# Swapping residues in a nanobody against a DM2 domain-containing protein

The target is a DM2 domain-containing protein from Marchantiales: MVLPAVKAAAAAAAKAAKKAAPKVPKAPGAVGSHGLTKAFTVSPALKKFVGTAEISRTETMKKLWAYIKDKNLQDPMAKREIVCDETLKQLFPEKERINFLEIPRLLSAHFPKKGQS

The starting nanobody, numbered sequentially rather than by an antibody scheme: QVQLVESGGGLVQAGGSLRLSCAASRSSFKIIAMGWYRQAPGKQRELVADISNDGSTKYADSVKGRFTIARDNAKNTAYLQMNSLKPEDTAVYYCNAMVEDGYIYGLWGQGTQVTVSS

A model of the two together, with the target as the first chain:
């Protein structure tokens, strides 16, 4: 898992084989909460969009893409591009268009920051 | 888990050719688009070529007429034919796939070095 300096999101990685050297006291799969599937209290804007105060990144992505498809917001000539409607502009205030690769980074503004107490 | 397996990079003289391949490791999901981005030292990652599942393509202006992207949907594999290579094409080339498996997300390959000597 080589995310380019993952500063905004916790990477959830399935560890197929464990080896002893690194002392990581994490029980794999104990709760199924590996950053991407763990629910967090989200921003008011995201709460309004998803309809709940707590949601995981994975469930947010599912709801977001269901919305994008329902409203036909993908550019048909460039499927990686999303044209933001007024609802999406509430989540992404300075964006008329976004590339789908930006979505995890843009959503991170609505989740608690990694490493905050 | 879904992985992208990249191959085809290396060292080549200016004017030469290389063919990059990128294969997705699972067939249980829909691949909406596949393509390559490249990053030279000290520069931002830039789109090189992309091909959607409907066959439409997009190229960076700097590679039009020299690079051709194609995909084999049965193998979940994309190919980038790079002809008339220039030293300016030297970069790490990263495969990226737009996949749908419950929701839509991006996958990155680990990258392959392409070096074009003058």
């Amino acid at each position: 898992m080589v995310l380019p300096a993952v500063k905004a999101a916790a990477a959830a990685a399935a560890k197929a084989a464990k080896k002893a050297a690194p002392k990581v006291p994490k029980a794999p799969g104990a709760v199924g909460s590996h950053g991407l599937t763990k629910a967090f209290t989200v921003s008011p804007a995201l709460k309004k969009f998803v309809g709940t105060a707590e949601i995981s990144r994975t469930e947010t992505m599912k709801k977001l893409w269901a919305y994008i498809k329902d409203k036909n917001l993908q550019d048909p000539m460039a499927k990686r591009e999303i044209v933001c409607d007024e609802t999406l502009k509430q989540l992404f205030p300075e964006k008329e268009r976004i590339n789908f690769l930006e979505i995890p980074r843009l959503l991170s503004a609505h989740f608690p920051k990694k490493g905050q107490s | 888990q879904v992985q992208l397996v990249e191959s085809g990079g290396g060292l080549v003289q200016a004017g030469g050719s290389l063919r990059l391949s990128c294969a997705a490791s699972r067939s249980s999901f829909k691949i909406i688009a596949m393509g390559w981005y490249r990053q030279a030292p000290g520069k931002q990652r830039e789109l090189v070529a992309d091909i959607s599942n409907d066959g439409s393509t997009k190229y960076a202006d700097s590679v039009k007429g020299r690079f051709t992207i194609a995909r084999d949907n049965a193998k979940n594999t994309a190919y980038l034919q790079m002809n008339s290579l220039k030293p300016e094409d030297t970069a790490v080339y990263y495969c990226n796939a737009m996949v749908e498996d419950g929701y839509i997300y991006g996958l990155w390959g680990q990258g392959t070095q392409v070096t074009v000597s003058s």

All structures and binding outcomes here are computed, and none has been checked by experiment.

Step 1. D54G+N96T+Y105I makes predicted binding much weaker than at the start. Originally, binder Asp54 forms a salt bridge with target Lys79, Asn96 hydrogen-bonds to target Arg80, and Tyr105 grazes target Phe100. The variant cannot be placed reliably, and no single swap can be blamed. The starting design remains the parent sequence.

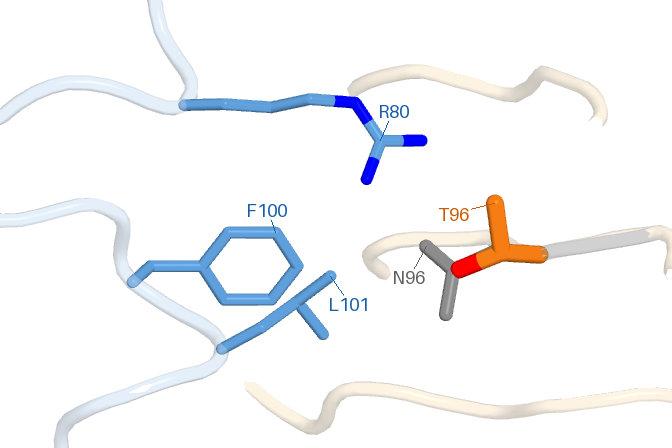
N96T, overlaid on the earlier pose, near target Arg80, Phe100 and Leu101 (old side chain gray, new orange, target blue). In every panel, a dashed line is a polar contact in that particular model; the discussion ignores those that don't recur across predictions.

Step 2. With I104P, predicted binding is much weaker. Ile104, in the binder's CDR3 loop, lies against target Trp65 and Phe100 and makes a backbone hydrogen bond to Trp65. No dependable pose emerges, perhaps because proline's ring restricts the backbone shape these contacts need.

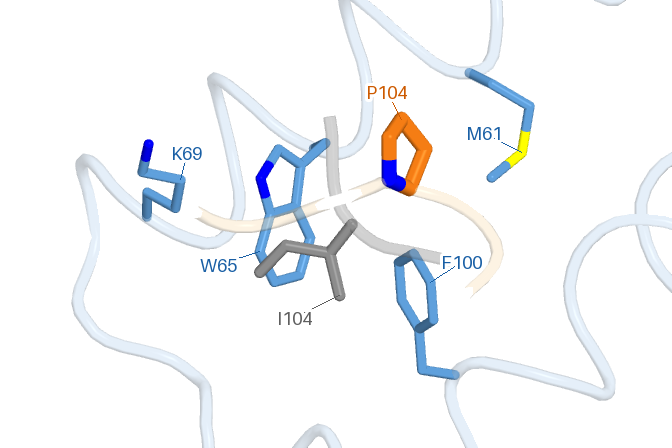
I104P beside target Trp65 and Phe100.

Step 3. D50T+M98Y+E100D also gives much weaker predicted binding. In the parent sequence, Asp50 pairs with target Arg80, Glu100 pairs with target Lys69, and Met98 nestles among target Lys79, Arg80 and Phe100. Removing one acid, shortening another or adding a bulky ring could each explain why the variant finds no clear placement.

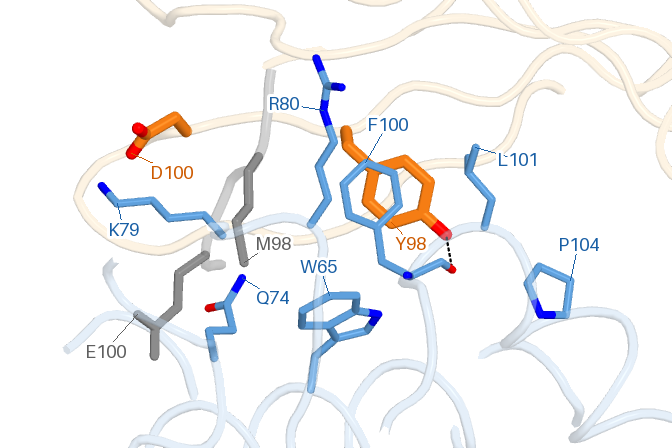
M98Y+E100D among target Trp65, Lys79, Arg80 and Phe100.

Step 4. Predicted binding is weaker with G106A. CDR3 Gly106 only brushes target Phe100 and Leu101. Alanine rests on Phe100, and the binder shifts, bringing its Tyr37 against target Leu101. These added contacts do not explain the decline.

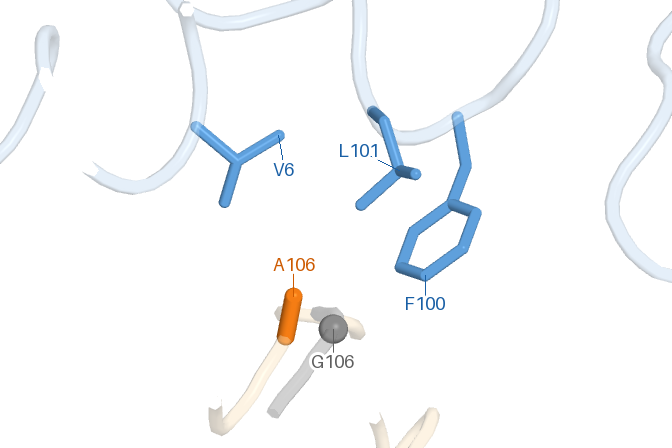
G106A near target Phe100 and Leu101.

Step 5. I32Q+D54E+G102Q yields stronger predicted binding and becomes the parent sequence. In CDR1, Gln32 trades isoleucine's packing on target Lys79 for a hydrogen bond to target Gln74. In CDR2, Glu54 keeps the Lys79 salt bridge. In CDR3, Gln102 lies along and hydrogen-bonds to target Lys62, which glycine hardly reached. The pose moves, adding contact between binder Tyr103 and target Trp65. Long amide side chains plausibly suit these polar partners, though the swaps are not tested separately.

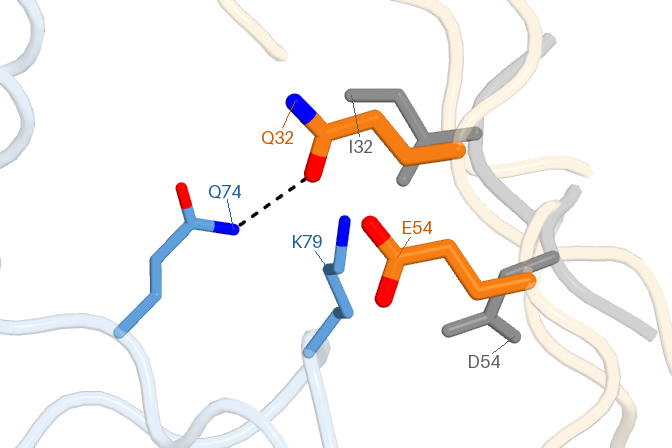
I32Q+D54E with target Gln74 and Lys79.

Step 6. Under N53L+E54S+N96S, predicted binding becomes much weaker, with no trustworthy pose. Binder Asn53 and Glu54 previously engaged target Lys79, and Asn96 held target Arg80. Leucine's side chain cannot hydrogen-bond, and serine is short and uncharged. As in step 1, replacing Asn96 is a suspect, but only one of several.

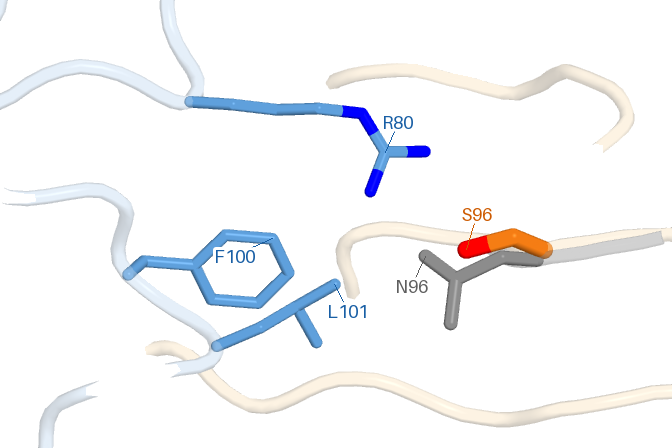
N96S, overlaid on the earlier pose, near target Arg80, Phe100 and Leu101.

Step 7. I104V makes predicted binding stronger and is carried forward. Valine keeps isoleucine's packing against target Trp65 and Phe100, along with the backbone hydrogen bond to Trp65. Since the partners are unchanged, they do not explain the gain. The pose does adjust, so a side chain one carbon smaller may let CDR3 settle more comfortably.

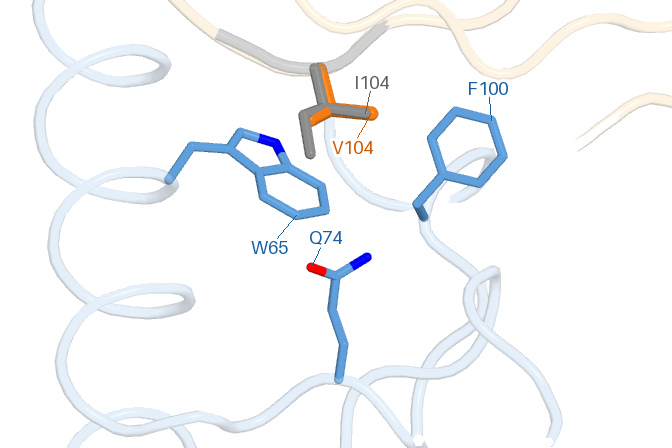
I104V with target Trp65, Gln74 and Phe100.

Step 8. N53D leaves predicted binding about the same, and the parent sequence keeps Asn53. This CDR2 position exchanges a hydrogen bond to target Lys79 for a salt bridge as the pose shifts. Pairing charges means partly stripping away their water, which may cancel the added attraction.

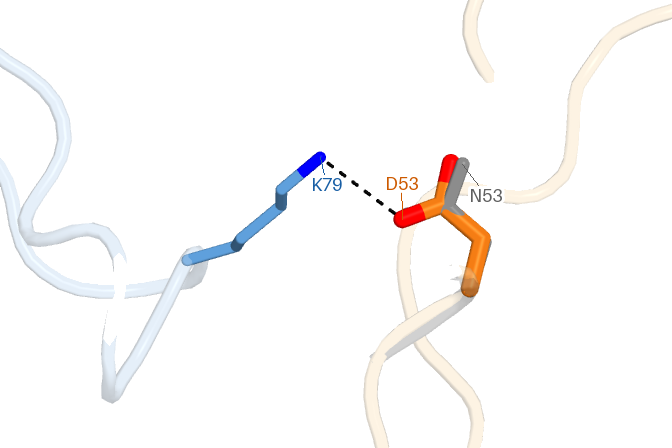
N53D beside target Lys79, with the old binder overlaid on the new pose.

Step 9. Much weaker predicted binding follows V104P. Valine's contacts with target Trp65 and Phe100 give way to an uncertain placement. Proline has now had this effect in two backgrounds, supporting the idea that this part of CDR3 needs a backbone geometry it cannot supply.

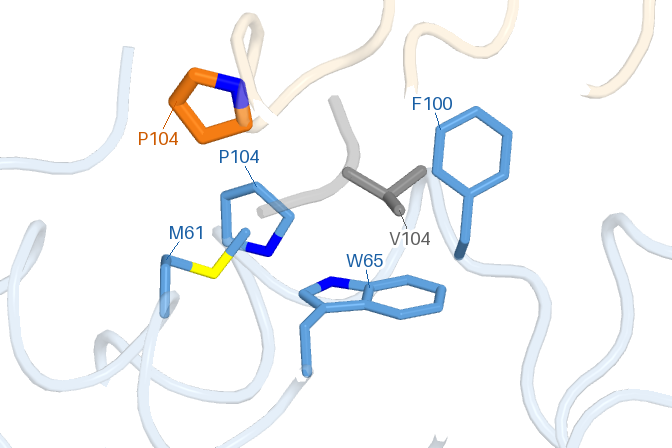
V104P, overlaid on the earlier pose, near target Met61, Trp65 and Phe100.

Step 10. For A33I+Q102E+V104L, predicted binding is much weaker. CDR1 Ile33 presses on target Lys79 and Arg80, where alanine only skimmed Arg80, and Glu102 replaces a hydrogen bond to target Lys62 with a salt bridge. Leu104 still contacts target Trp65 and Phe100 but loses the backbone hydrogen bond. In the shifted pose, binder Asn53 and Glu54 lose their bonds to Lys79, and binder Asp50 stops packing against Arg80. The added bulk may be displacing established contacts.

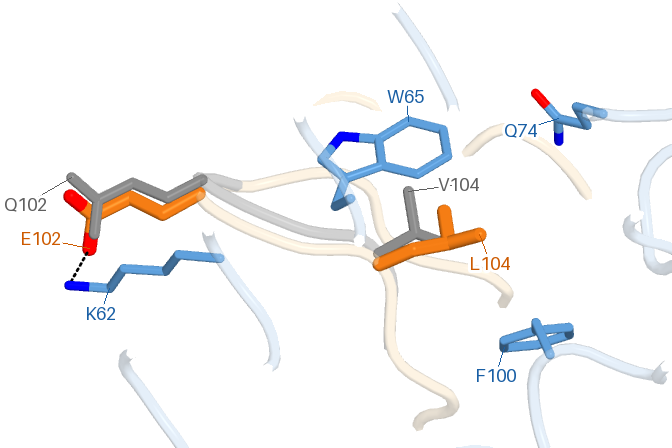
Q102E+V104L near target Lys62, Trp65 and Phe100, with the old binder overlaid on the new pose.

Step 11. D50E+Y103D+G106F leaves predicted binding much weaker and the pose unresolved. It lengthens the acid paired with target Arg80, removes the ring lying on target Met61, Lys62 and Trp65, and adds a large ring where glycine sat near target Phe100 and Leu101. Aspartate seems a poor substitute for tyrosine's broad packing surface, but any of the swaps could contribute.

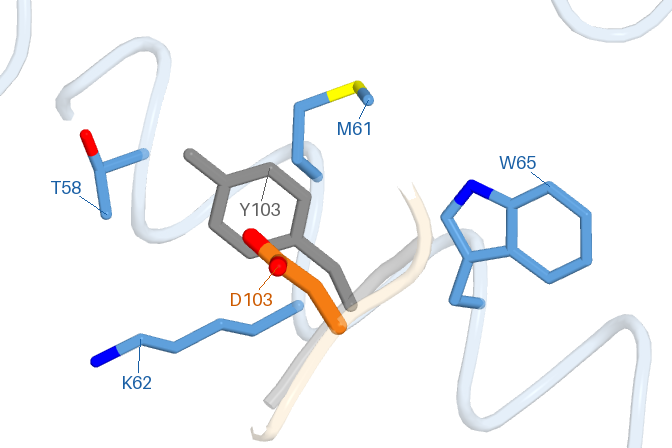
Y103D, overlaid on the earlier pose, near target Met61, Lys62 and Trp65.

Step 12. D50F alone makes predicted binding much weaker, with no credible pose. CDR2 Asp50 both touches target Arg80 and balances its charge, whereas phenylalanine is large and neutral. This isolates position 50 as sensitive, probably to charge, size or both.

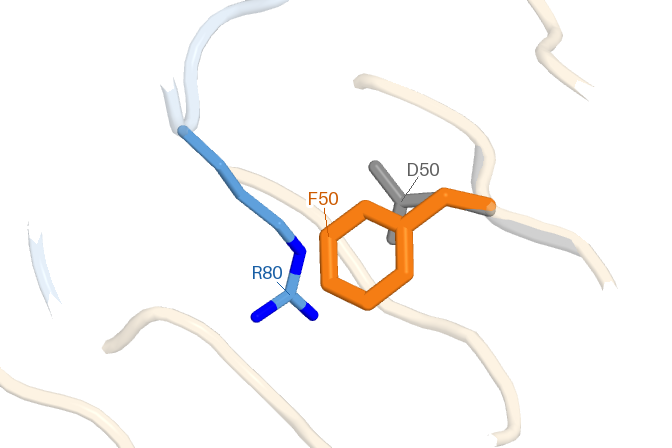
D50F, overlaid on the earlier pose, beside target Arg80.

Step 13. With G106L, predicted binding is weaker. Leucine packs against target Phe100 and Leu101, which glycine scarcely meets, and binder Ala33, Tyr37 and Glu100 gain packing too. However, the shift costs binder Val104 its backbone hydrogen bond and Gln102 its packing on target Lys62. Together with step 4, this suggests that glycine's small size or flexibility helps seat the loop.

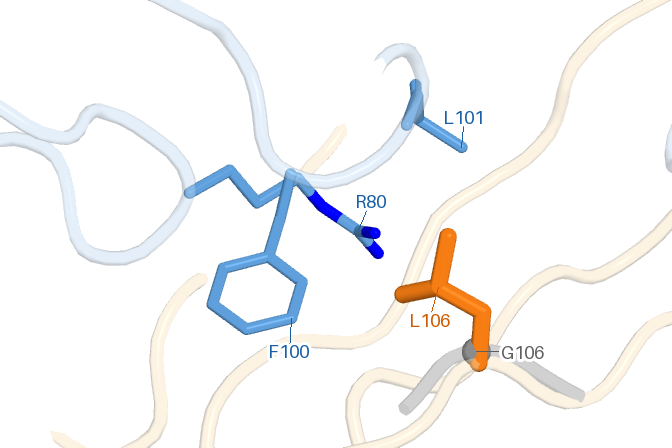
G106L near target Phe100 and Leu101, with the old binder overlaid on the new pose.

Step 14. Q32A+A33I+E54D results in much weaker predicted binding. Ala32 gives up the hydrogen bond to target Gln74, Ile33 adds packing on target Arg80, and Asp54 retains the salt bridge to target Lys79. The binder moves, losing its Asn53 bond to Lys79 and its Asn96 backbone bond to Arg80. Both Ile33 variants thus lose polar contacts here, hinting at crowding, although neither isolates that swap.

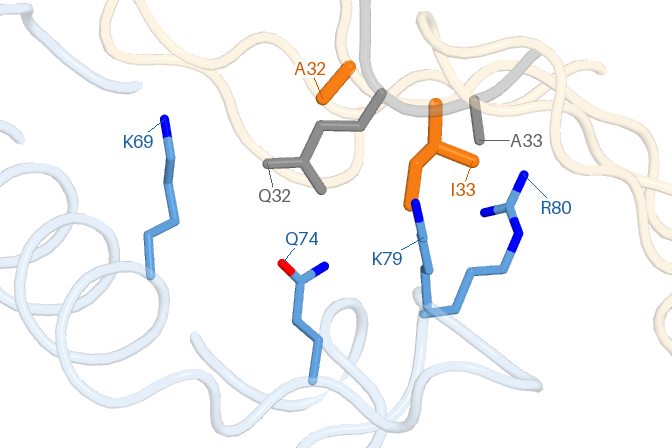
Q32A+A33I with target Gln74, Lys79 and Arg80.

Step 15. Predicted binding is stronger with A33S+S56M+D101S, and all three swaps enter the parent sequence. Ser33 turns a glancing contact with target Arg80 into a hydrogen bond. CDR2 Met56 rests on target Met77, which serine barely reached. Position 101 has no steady target contact before or after, while a shift brings binder Tyr37 onto target Leu101. A small hydroxyl beside arginine and a nonpolar methionine pairing both make chemical sense, but their shares are unknown.

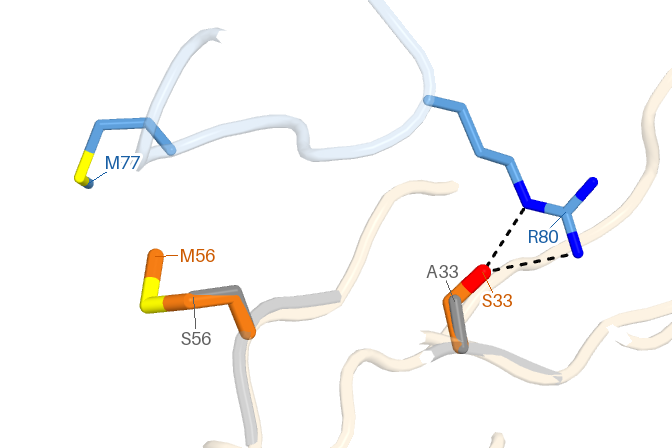
A33S+S56M near target Met77 and Arg80, with the old binder overlaid on the new pose.

Step 16. D50N+M56Y+Y103R brings much weaker predicted binding, without a reliable pose. Asparagine removes the charge facing target Arg80, tyrosine replaces the flexible chain on target Met77, and arginine puts a positive charge where a ring lay on target Met61, Lys62 and Trp65. Each is a plausible cause.

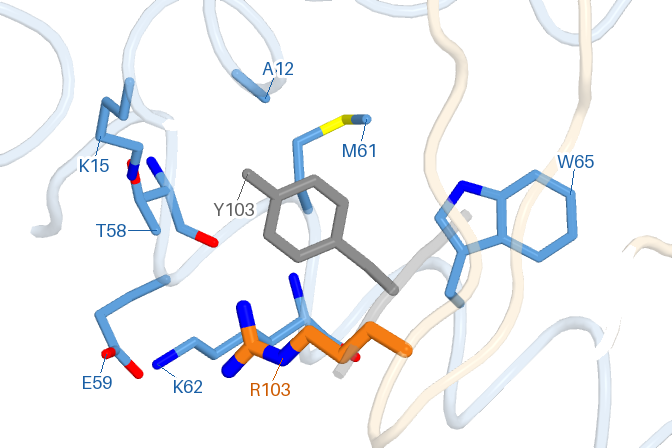
Y103R with target Met61, Lys62 and Trp65.

Step 17. After E54R, predicted binding is essentially unchanged, so Glu54 stays. The salt bridge to target Lys79 disappears, the pose shifts, and arginine finds no steady partner. Tolerance of a full charge reversal suggests that this bridge contributes little in the parent sequence.

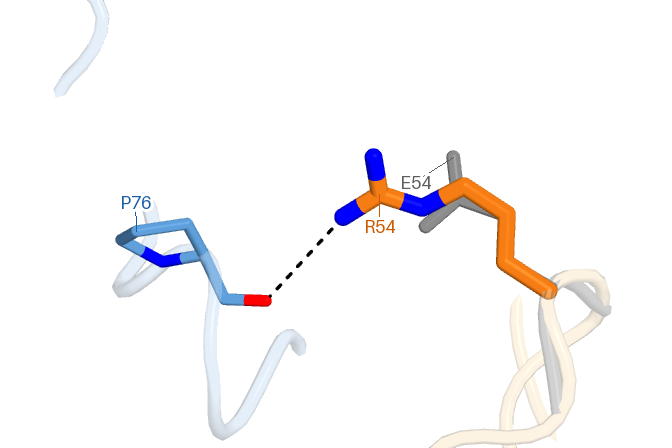
E54R near target Pro76, with the old binder overlaid on the new pose.

The best design carries I32Q+A33S+D54E+S56M+D101S+G102Q+I104V, with a confidently modelled interface and much stronger predicted binding than the start: QVQLVESGGGLVQAGGSLRLSCAASRSSFKIQSMGWYRQAPGKQRELVADISNEGMTKYADSVKGRFTIARDNAKNTAYLQMNSLKPEDTAVYYCNAMVESQYVYGLWGQGTQVTVSS

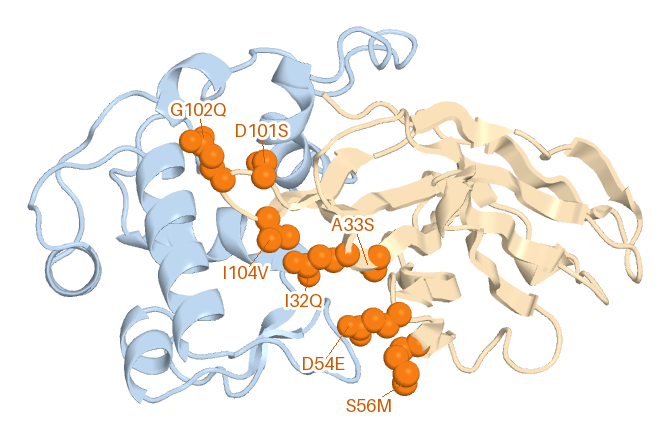
The final complex, with the target pale blue, the binder pale orange and side chains that differ from the start as orange spheres.

The predictions favor a binder that surrounds target Arg80 with compact polar side chains: an aspartate at binder position 50, supported by Asn96 and Ser33, with Met98 packed alongside. On the target's Met61, Trp65 and Phe100 surface, they favor an aromatic Tyr103 and a small, branched Val104 that keeps its backbone hydrogen bond, with glycine at 106. Glutamines at binder positions 32 and 102 and methionine at 56 appear to suit target Gln74, Lys62 and Met77, respectively. Of these preferences, only those at 50, 104 and 106 rest on single swaps.

The predictions disfavor proline at 104, larger residues at 106 and replacement of Asp50, and less certainly bulk at 33 or loss of Asn96 or Tyr103. Salt bridges from 53 or 54 to target Lys79 seem optional, and extra packing appears to offer little when it displaces existing hydrogen bonds.